The binder covers a patch of adenylate kinase, from the Patescibacteria group, made of a short strand, neighbouring loops and parts of helices. It is a nanobody, whose three variable loops are called CDR1, CDR2 and CDR3, and both chains are numbered sequentially, without an antibody numbering scheme.

Target sequence: MNIPKTLIVMGRSGSGKGTQIELLKKQIISNQREVYHFESGHLFRQMVKGDGYTSDRLRDIIKKGELVPDFLTDWLLVGDLVQNLDDPEQILILDGYPRTLHQVDTLDRALDYYNRADDVVVIHIEVSEEEVRRRMTERGRTDDVDREAIENRITFYNEKVLPSLELLREKKNYKVFDIDGEGSVESIHQSIKEILQD

Starting nanobody: EVQLVESGGGLVQAGGFLRLSCELRGSTLTPRYMAWFRQAPGKEREFVAGMKRTPIYAEFVKGRFTISRDNAKSTVYLQMSSLKPEDTAIYFCARPLSTRDLEDLDNYDYWGRGTQVTVSS

The predicted pose of the binder on its target:
């Protein structure tokens, strides 16, 4: 198995990417490689719960339904890389980053700095908007407010994340693979394994 | 298959010393990222020390325990000093799923069988 130094896992909310990342980590470990998993959502939630001016402002932004500024998400990525990417052979899994065109630019610079710019695979787990709505509705007994939140996540993905993915497709150093995310957990994992077999 | 083999446990009096070893078998990797956990009877498994570029330690062992490695032997050590009766536990070494979050119990799927450390008063 020829595992690239950097793996970016992208997909809509509800696409099952978390489950696939857990299986992927186990697969990489079984191939005697070290994994560094960066997960932006967890770090972001920690910042929202924090004390201080930045966290206060962030909670207010979220309450108003506004977008989180790129510089905060970049800070989460860069700070985490500085602390945890300390072995040139670690397999970096990026989960929840990049999500905007600006973040793709930041990522390019970071990967270049760490000599990882030429070995990047993007795994895009595709799930239709209708299937996302179905899955998110089934998880909770949703009312109109919850439905609005679901639609906002879909809109953000369409307006910010998808253009970022399309930019990655245009770059020679990112190899983008689209995987049908509406199959079984096992079939999706098998597709990912086939990508990593080169 | 990757195997983790602990050794060096035993019975020791309070104030004493032990050195635990964890040999990584069936792997070509150096043991750059490994951890020690412990489990006392009736308690949850808890983080003790983590091997990474700058080792990390649980607060309750800081200054008393030192983690180190010997790459040639594919072995990680836990040097324990100033042992207390409350250090009595089964000590496990483990290989993380992610090199981040070495303290997180959920970050581990590969465990040794453990070695018993008993500290008498």
């Amino acid at each position: 198995m020829n595992i690239p130094k950097t793996l970016i896992v992208m997909g809509r909310s509800g696409s099952g990417k978390g489950t696939q990342i857990e299986l992927l980590k186990k697969q990489i470990i079984s191939n005697q490689r070290e994994v560094y998993h960066f997960e932006s959502g967890h770090l972001f939630r920690q910042m929202v719960k924090g004390d201080g001016y930045t966290s206060d402002r962030l909670r207010d932004i979220i309450k108003k339904g506004e977008l989180v500024p790129d510089f905060l998400t970049d800070w989460l990525l860069v700070g985490d890389l500085v602390q945890n990417l300390d072995d040139p052979e670690q397999i970096l899994i990026l989960d929840g980053y990049p999500r905007t065109l600006h973040q793709v630019d930041t990522l390019d610079r970071a990967l270049d700095y760490y000599n990882r710019a030429d070995d990047v695979v993007v795994i895009h787990i595709e799930v239709s908007e209708e299937e996302v709505r179905r899955r998110m509705t089934e998880r909770g007994r949703t009312d109109d407010v919850d439905r609005e939140a679901i639609e906002n996540r879909i809109t953000f993905y369409n307006e910010k994340v998808l253009p970022s993915l399309e930019l990655l497709r245009e770059k020679k150093n990112y190899k983008v693979f689209d995987i049908d995310g509406e199959g079984s957990v096992e079939s999706i994992h098998q597709s990912i394994k086939e990508i990593l077999q080169d | 298959e990757v195997q983790l083999v602990e050794s060096g446990g035993g019975l020791v009096q309070a104030g004493g010393f032990l050195r635990l070893s964890c040999e990584l078998r069936g792997s070509t990797l150096t043991p750059r990222y490994m951890a020690w956990f412990r489990q006392a009877p009736g308690k949850e498994r808890e983080f003790v020390a983590g091997m990474k570029r700058t080792p990390i330690y649980a607060e309750f062992v800081k200054g008393r325990f030192t983690i180190s490695r010997d790459n040639a032997k594919s072995t990680v050590y836990l040097q324990m000093s100033s042992l207390k009766p409350e250090d009595t536990a089964i000590y496990f070494c483990a290989r993380p799923l992610s090199t981040r979050d070495l303290e997180d119990l959920d970050n581990y799927d590969y465990w040794g069988r453990g070695t018993q450390v008993t500290v008498s008063s």

Every structure and outcome here comes from computer prediction, not from laboratory measurement. Each mutant is built on, and compared with, the reference, meaning the best design so far. Substitutions always refer to the binder.

What does S27W/P96M, spanning CDR1 and CDR3, do to the starting design? It is predicted to diminish binding sharply. Binder S27 only grazes target Q32, as binder P96 does target I29, and the mutant has no reliable bound pose. Tryptophan's bulk or the loss of proline's rigidity could be responsible, but their effects cannot be separated.

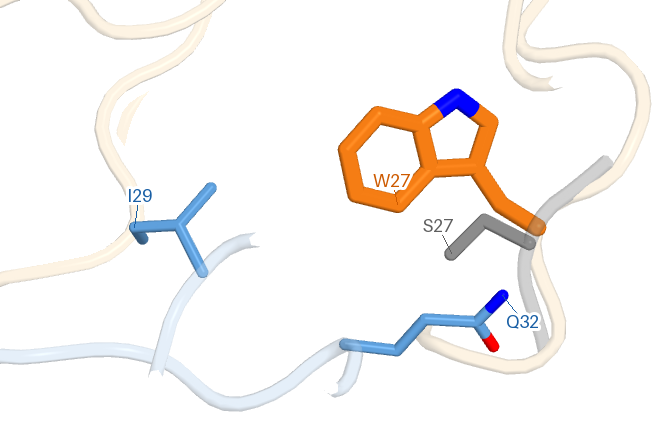
S27W near target I29 and Q32, overlaid on the earlier pose, with the old side chain gray, the new one orange and target residues blue. Only one of the repeated predictions is pictured each time, with dashes for its possible hydrogen bonds; the text goes by what most predictions agree on, which may be fewer bonds.

How does K52E in CDR2 fare? Computed binding goes far down. The lysine only brushes target Q83 and N84, yet with glutamate the model cannot settle on a pose. Reversing the charge near an acidic stretch of the target may cause repulsion.

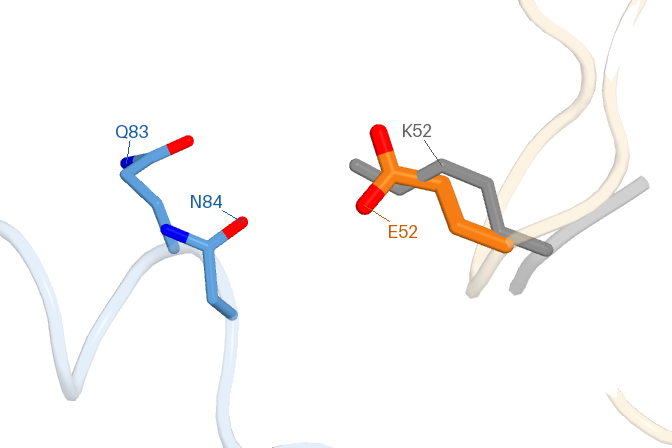
K52E beside target Q83 and N84, overlaid on the earlier pose.

What follows from L97R in CDR3? Computed binding drops steeply. The leucine lightly touches target K25, K26, I29 and V35, while the arginine mutant finds no dependable placement. A positive charge plausibly suits neither the two lysines nor their hydrophobic neighbours.

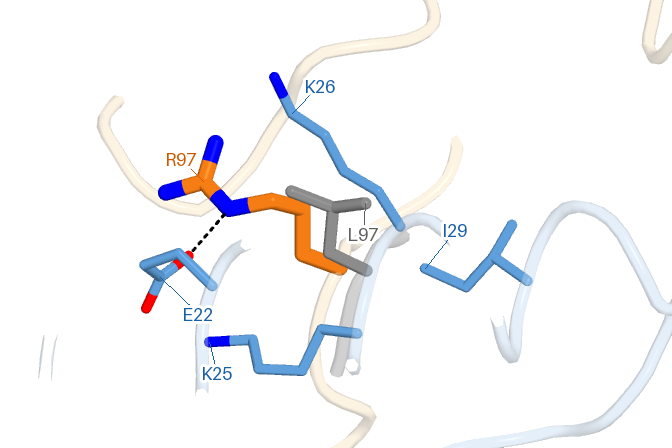
L97R with target E22, K25, K26 and I29.

What about T30R/S98N, in CDR1 and CDR3? The pair is predicted to boost binding and becomes the reference. Binder position 30 barely reaches target E34 with either side chain. At 98, asparagine keeps serine's hydrogen bond to the backbone of target H37 and also packs against that residue. Contacts shift elsewhere too, with binder Y33 now lying against target Q90 and binder L29 leaving target R33 and E34. This mutant alone cannot assign the credit.

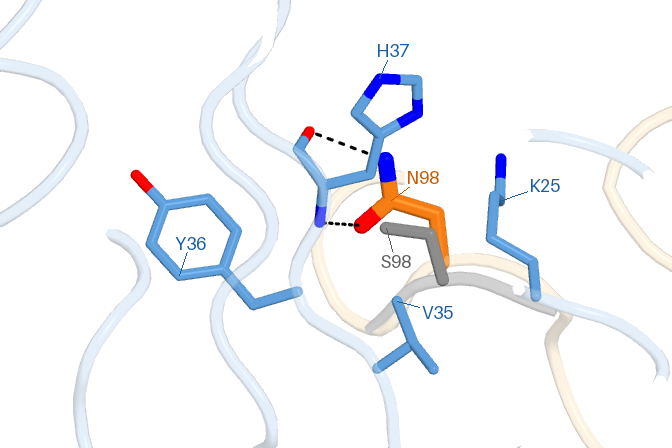
S98N with target K25, V35, Y36 and H37.

How does T28E/N98A compare with this new reference? Computed binding goes down heavily, and no convincing pose remains. Binder T28 has no stable contact to lose, whereas alanine at 98 cannot make a side-chain hydrogen bond to target H37. That is a likely cause, though the added glutamate may contribute.

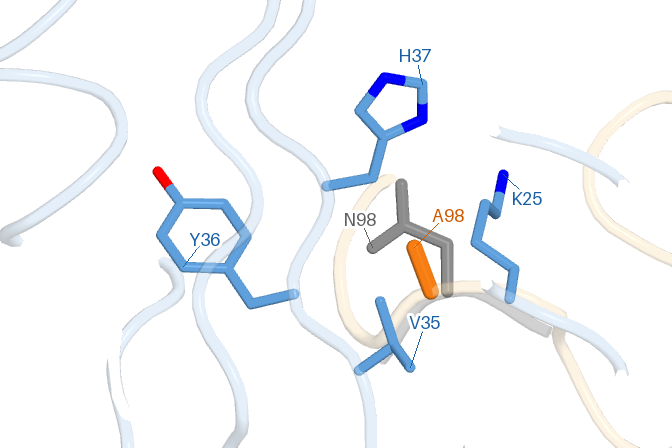
N98A with target K25, V35, Y36 and H37.

What happens with T99V in CDR3? It is predicted to diminish binding. Valine keeps the backbone-to-backbone hydrogen bond with target V35 and packs on V35 and Y36, but threonine's additional hydrogen bonds, to the V35 backbone and to target Q90, disappear. Since the two side chains are similar in shape, the hydroxyl appears to be what matters.

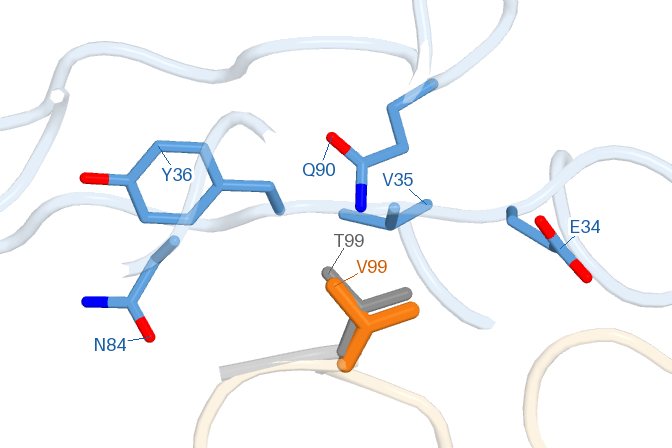
T99V with target E34, V35, Y36, N84 and Q90.

What is the effect of G26F/L29I in CDR1? Computed binding stays about level, and the reference stands. Binder position 26 only skims target Q32 as either glycine or phenylalanine, and isoleucine rests against Q32 as leucine does. The added ring finds no new partner.

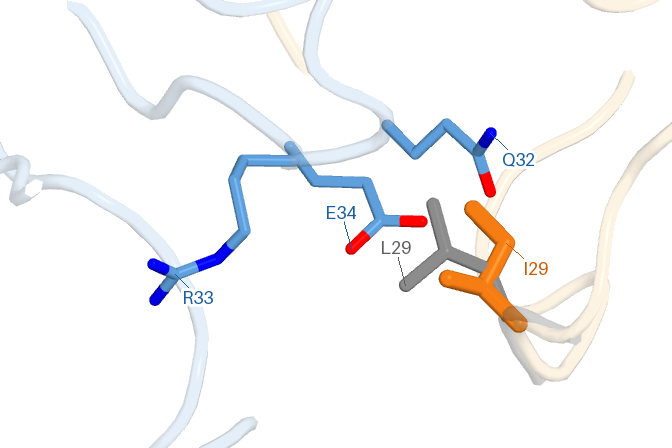
L29I, from the double mutant, with target Q32, R33 and E34.

And L29I by itself? Predicted binding is again essentially unchanged, so the substitution is not kept. Packing on target Q32 persists, and a new backbone hydrogen bond from binder Y33 to target E34 brings no evident benefit.

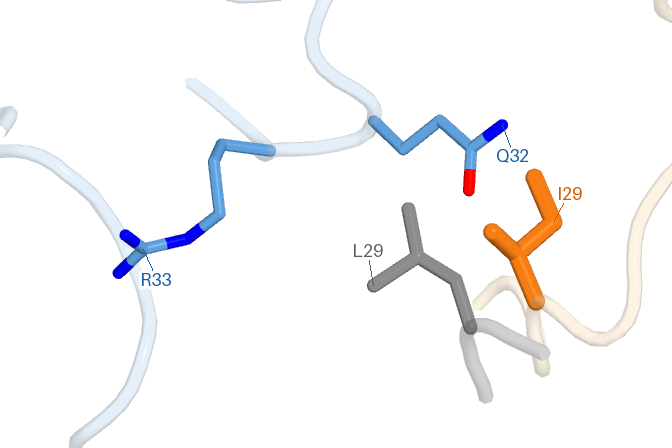
L29I with target Q32 and R33.

Where does R53H in CDR2 lead? Computed binding goes down. Arginine both packs on target D86 and hydrogen-bonds to its backbone, while histidine keeps only the packing. Being shorter and mostly uncharged, histidine is probably a poorer partner for this acidic loop.

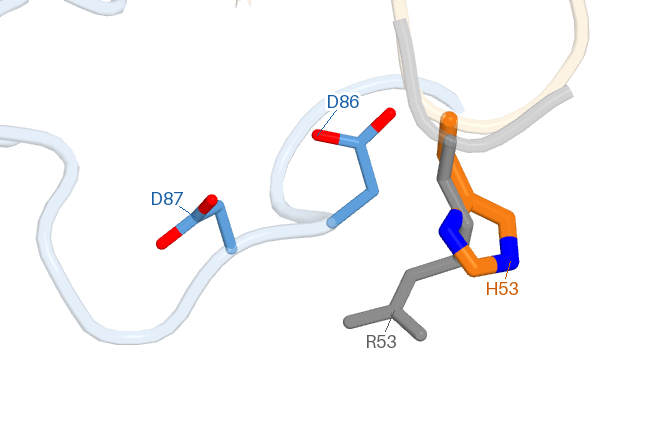
R53H with target D86 and D87.

What does N98R/T99S do in CDR3? It is predicted to diminish binding greatly, leaving no trustworthy pose. The original pair holds the target strand at E34, V35 and H37. Serine retains a hydroxyl but lacks threonine's methyl group, and arginine may be too long for asparagine's place, so either could be at fault.

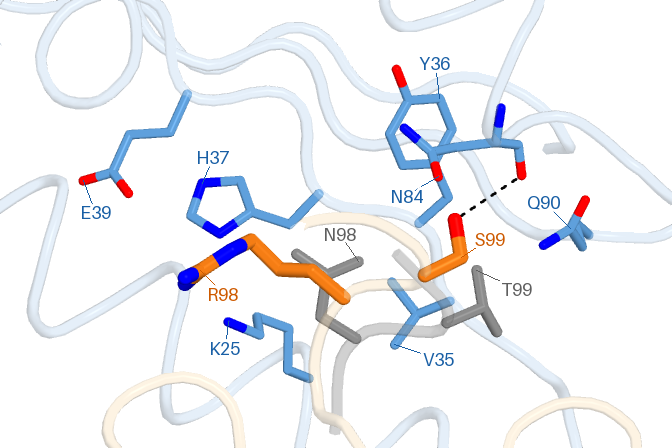
N98R/T99S with target K25, V35, Y36, H37, E39, N84 and Q90.

How does Y33P/D109S, in CDR1 and CDR3, turn out? Computed binding falls a long way, and the pose becomes uncertain. Binder Y33 packs against target E34, D86, D87 and Q90 and hydrogen-bonds to D86 and Q90, while binder D109 forms a salt bridge with target K26. Proline and serine are ill equipped for those roles, but the share of each in the loss is unknown.

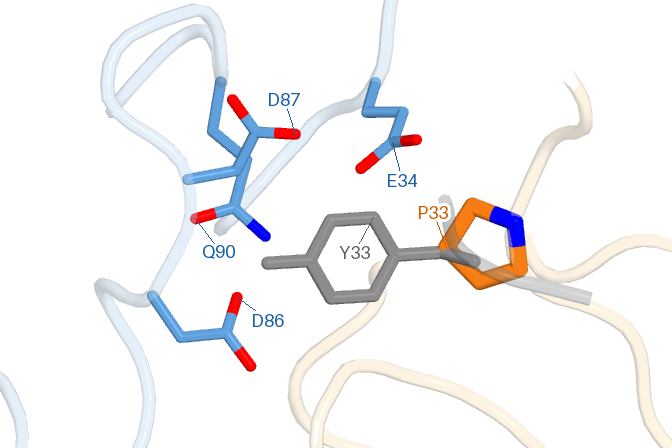
Y33P with target E34, D86, D87 and Q90.

What comes of R32S/Y33M in CDR1? A large drop in binding is predicted. Binder R32 forms salt bridges with target E34 and D87, whereas serine manages only a hydrogen bond and packing with E34. Methionine still lies against target E34 and D86 and makes a backbone hydrogen bond to E34, but lacks tyrosine's bonds to D86 and Q90. Together they seem to loosen the hold on the acidic loop.

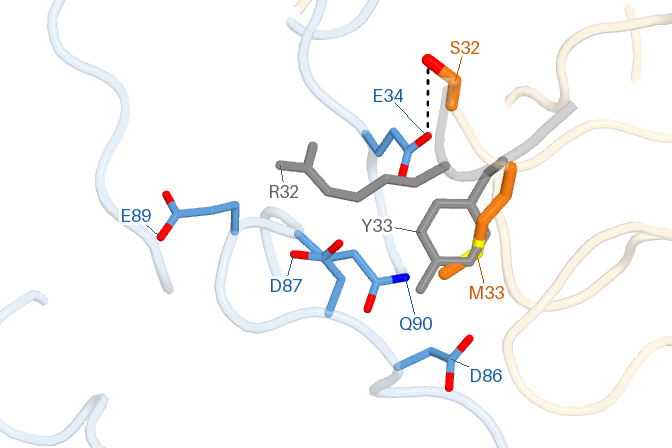
R32S/Y33M with target E34, D86, D87, E89 and Q90.

What does L29A do in CDR1? Computed binding goes up, and this mutant becomes the reference. Alanine still packs on target Q32. Binder R95 trades its hydrogen bond to the target I29 backbone for one to Q32, binder S27 loses its own to Q32, and binder Y33 gains a backbone bond to target E34. That last bond also appears with L29I, so it cannot explain the gain alone. The smaller side chain may let the loops settle more comfortably.

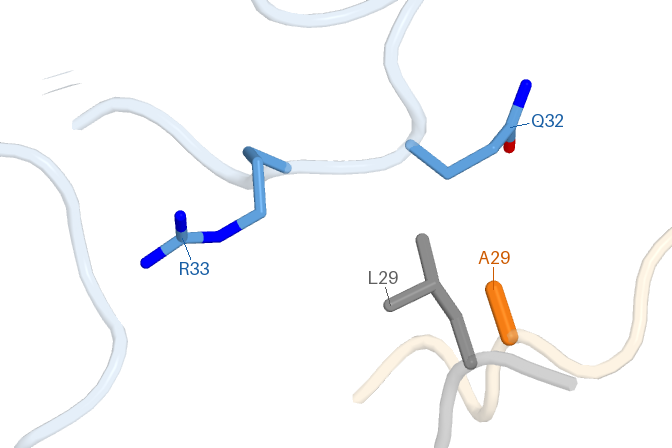
L29A with target Q32 and R33.

What happens when N98S restores the starting residue? Computed binding goes down markedly. Serine keeps the hydrogen bond to the target H37 backbone but loses the packing on H37, and binder T99 no longer packs on target E34. This isolates the value of asparagine and suggests that it contributes to the earlier T30R/S98N gain.

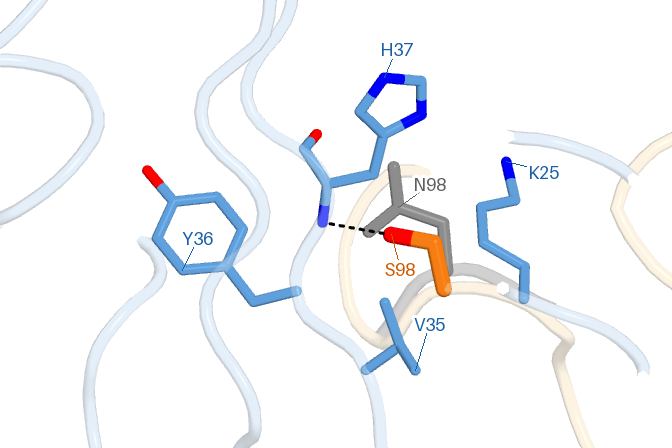
N98S with target K25, V35, Y36 and H37.

How does R53H fare with A29 in the binder? It is predicted to diminish binding, this time severely. Histidine again packs on target D86 without arginine's hydrogen bond to the backbone. The contacts do not explain why the penalty is larger here.

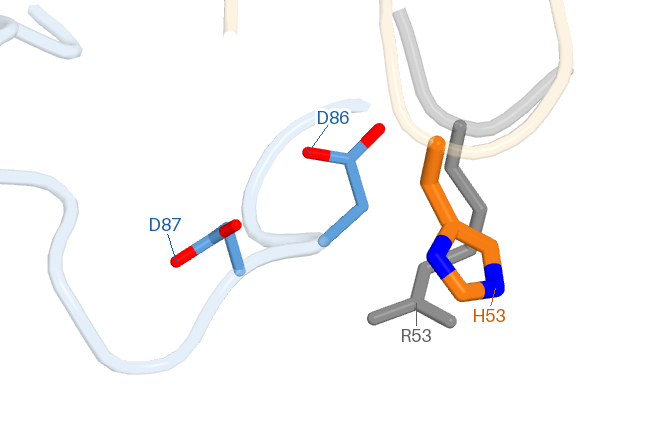
R53H in the A29 binder, with target D86 and D87.

What about N98V in CDR3? Computed binding plunges, and the model offers no reliable pose. Valine is near asparagine in size, but its branched, nonpolar side chain cannot hydrogen-bond to the backbone of target H37. The site appears to need both polarity and a close fit.

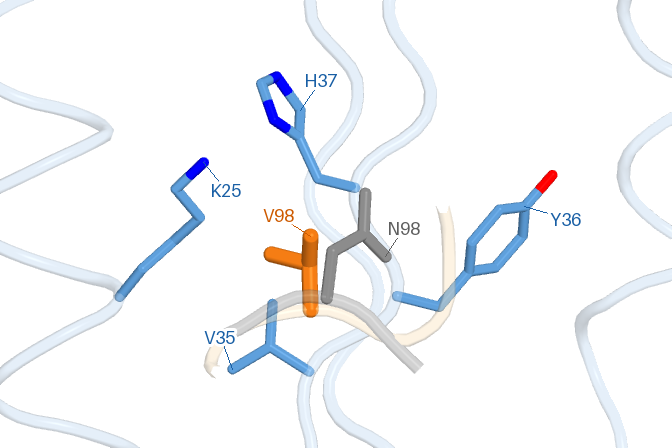
N98V with target K25, V35, Y36 and H37.

The best design overall carries L29A/T30R/S98N. Its interface is modelled with confidence, and it is predicted to bind far better than the starting nanobody.

Final nanobody: EVQLVESGGGLVQAGGFLRLSCELRGSTARPRYMAWFRQAPGKEREFVAGMKRTPIYAEFVKGRFTISRDNAKSTVYLQMSSLKPEDTAIYFCARPLNTRDLEDLDNYDYWGRGTQVTVSS

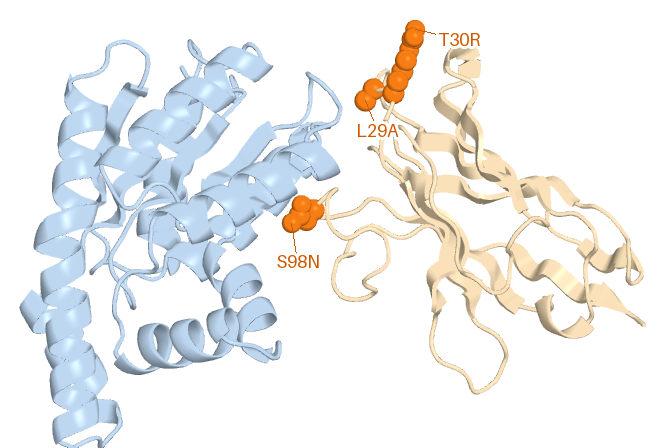
The final complex, with the target pale blue, the binder pale orange and side chains that differ from the start shown as orange spheres.

The predictions favor a binder that grips the target's E34–H37 strand with compact polar side chains: asparagine at 98 for H37, and threonine at 99 for V35 and nearby Q90. For the loop around target D86 and D87, they favor arginine at binder 53 and the R32 and Y33 pair, tested only in double mutants. Binder R100 against target Y36, D80 and N84, and binder D109 against target K26, add complementary charges, though neither is tested alone. Beside target Q32, alanine at binder 29 does better than larger hydrophobic residues, and leucine at 97 suits target I29. The predictions argue against a negative charge at 52, a positive one at 97, histidine at 53, serine at 98, and valine at either 98 or 99.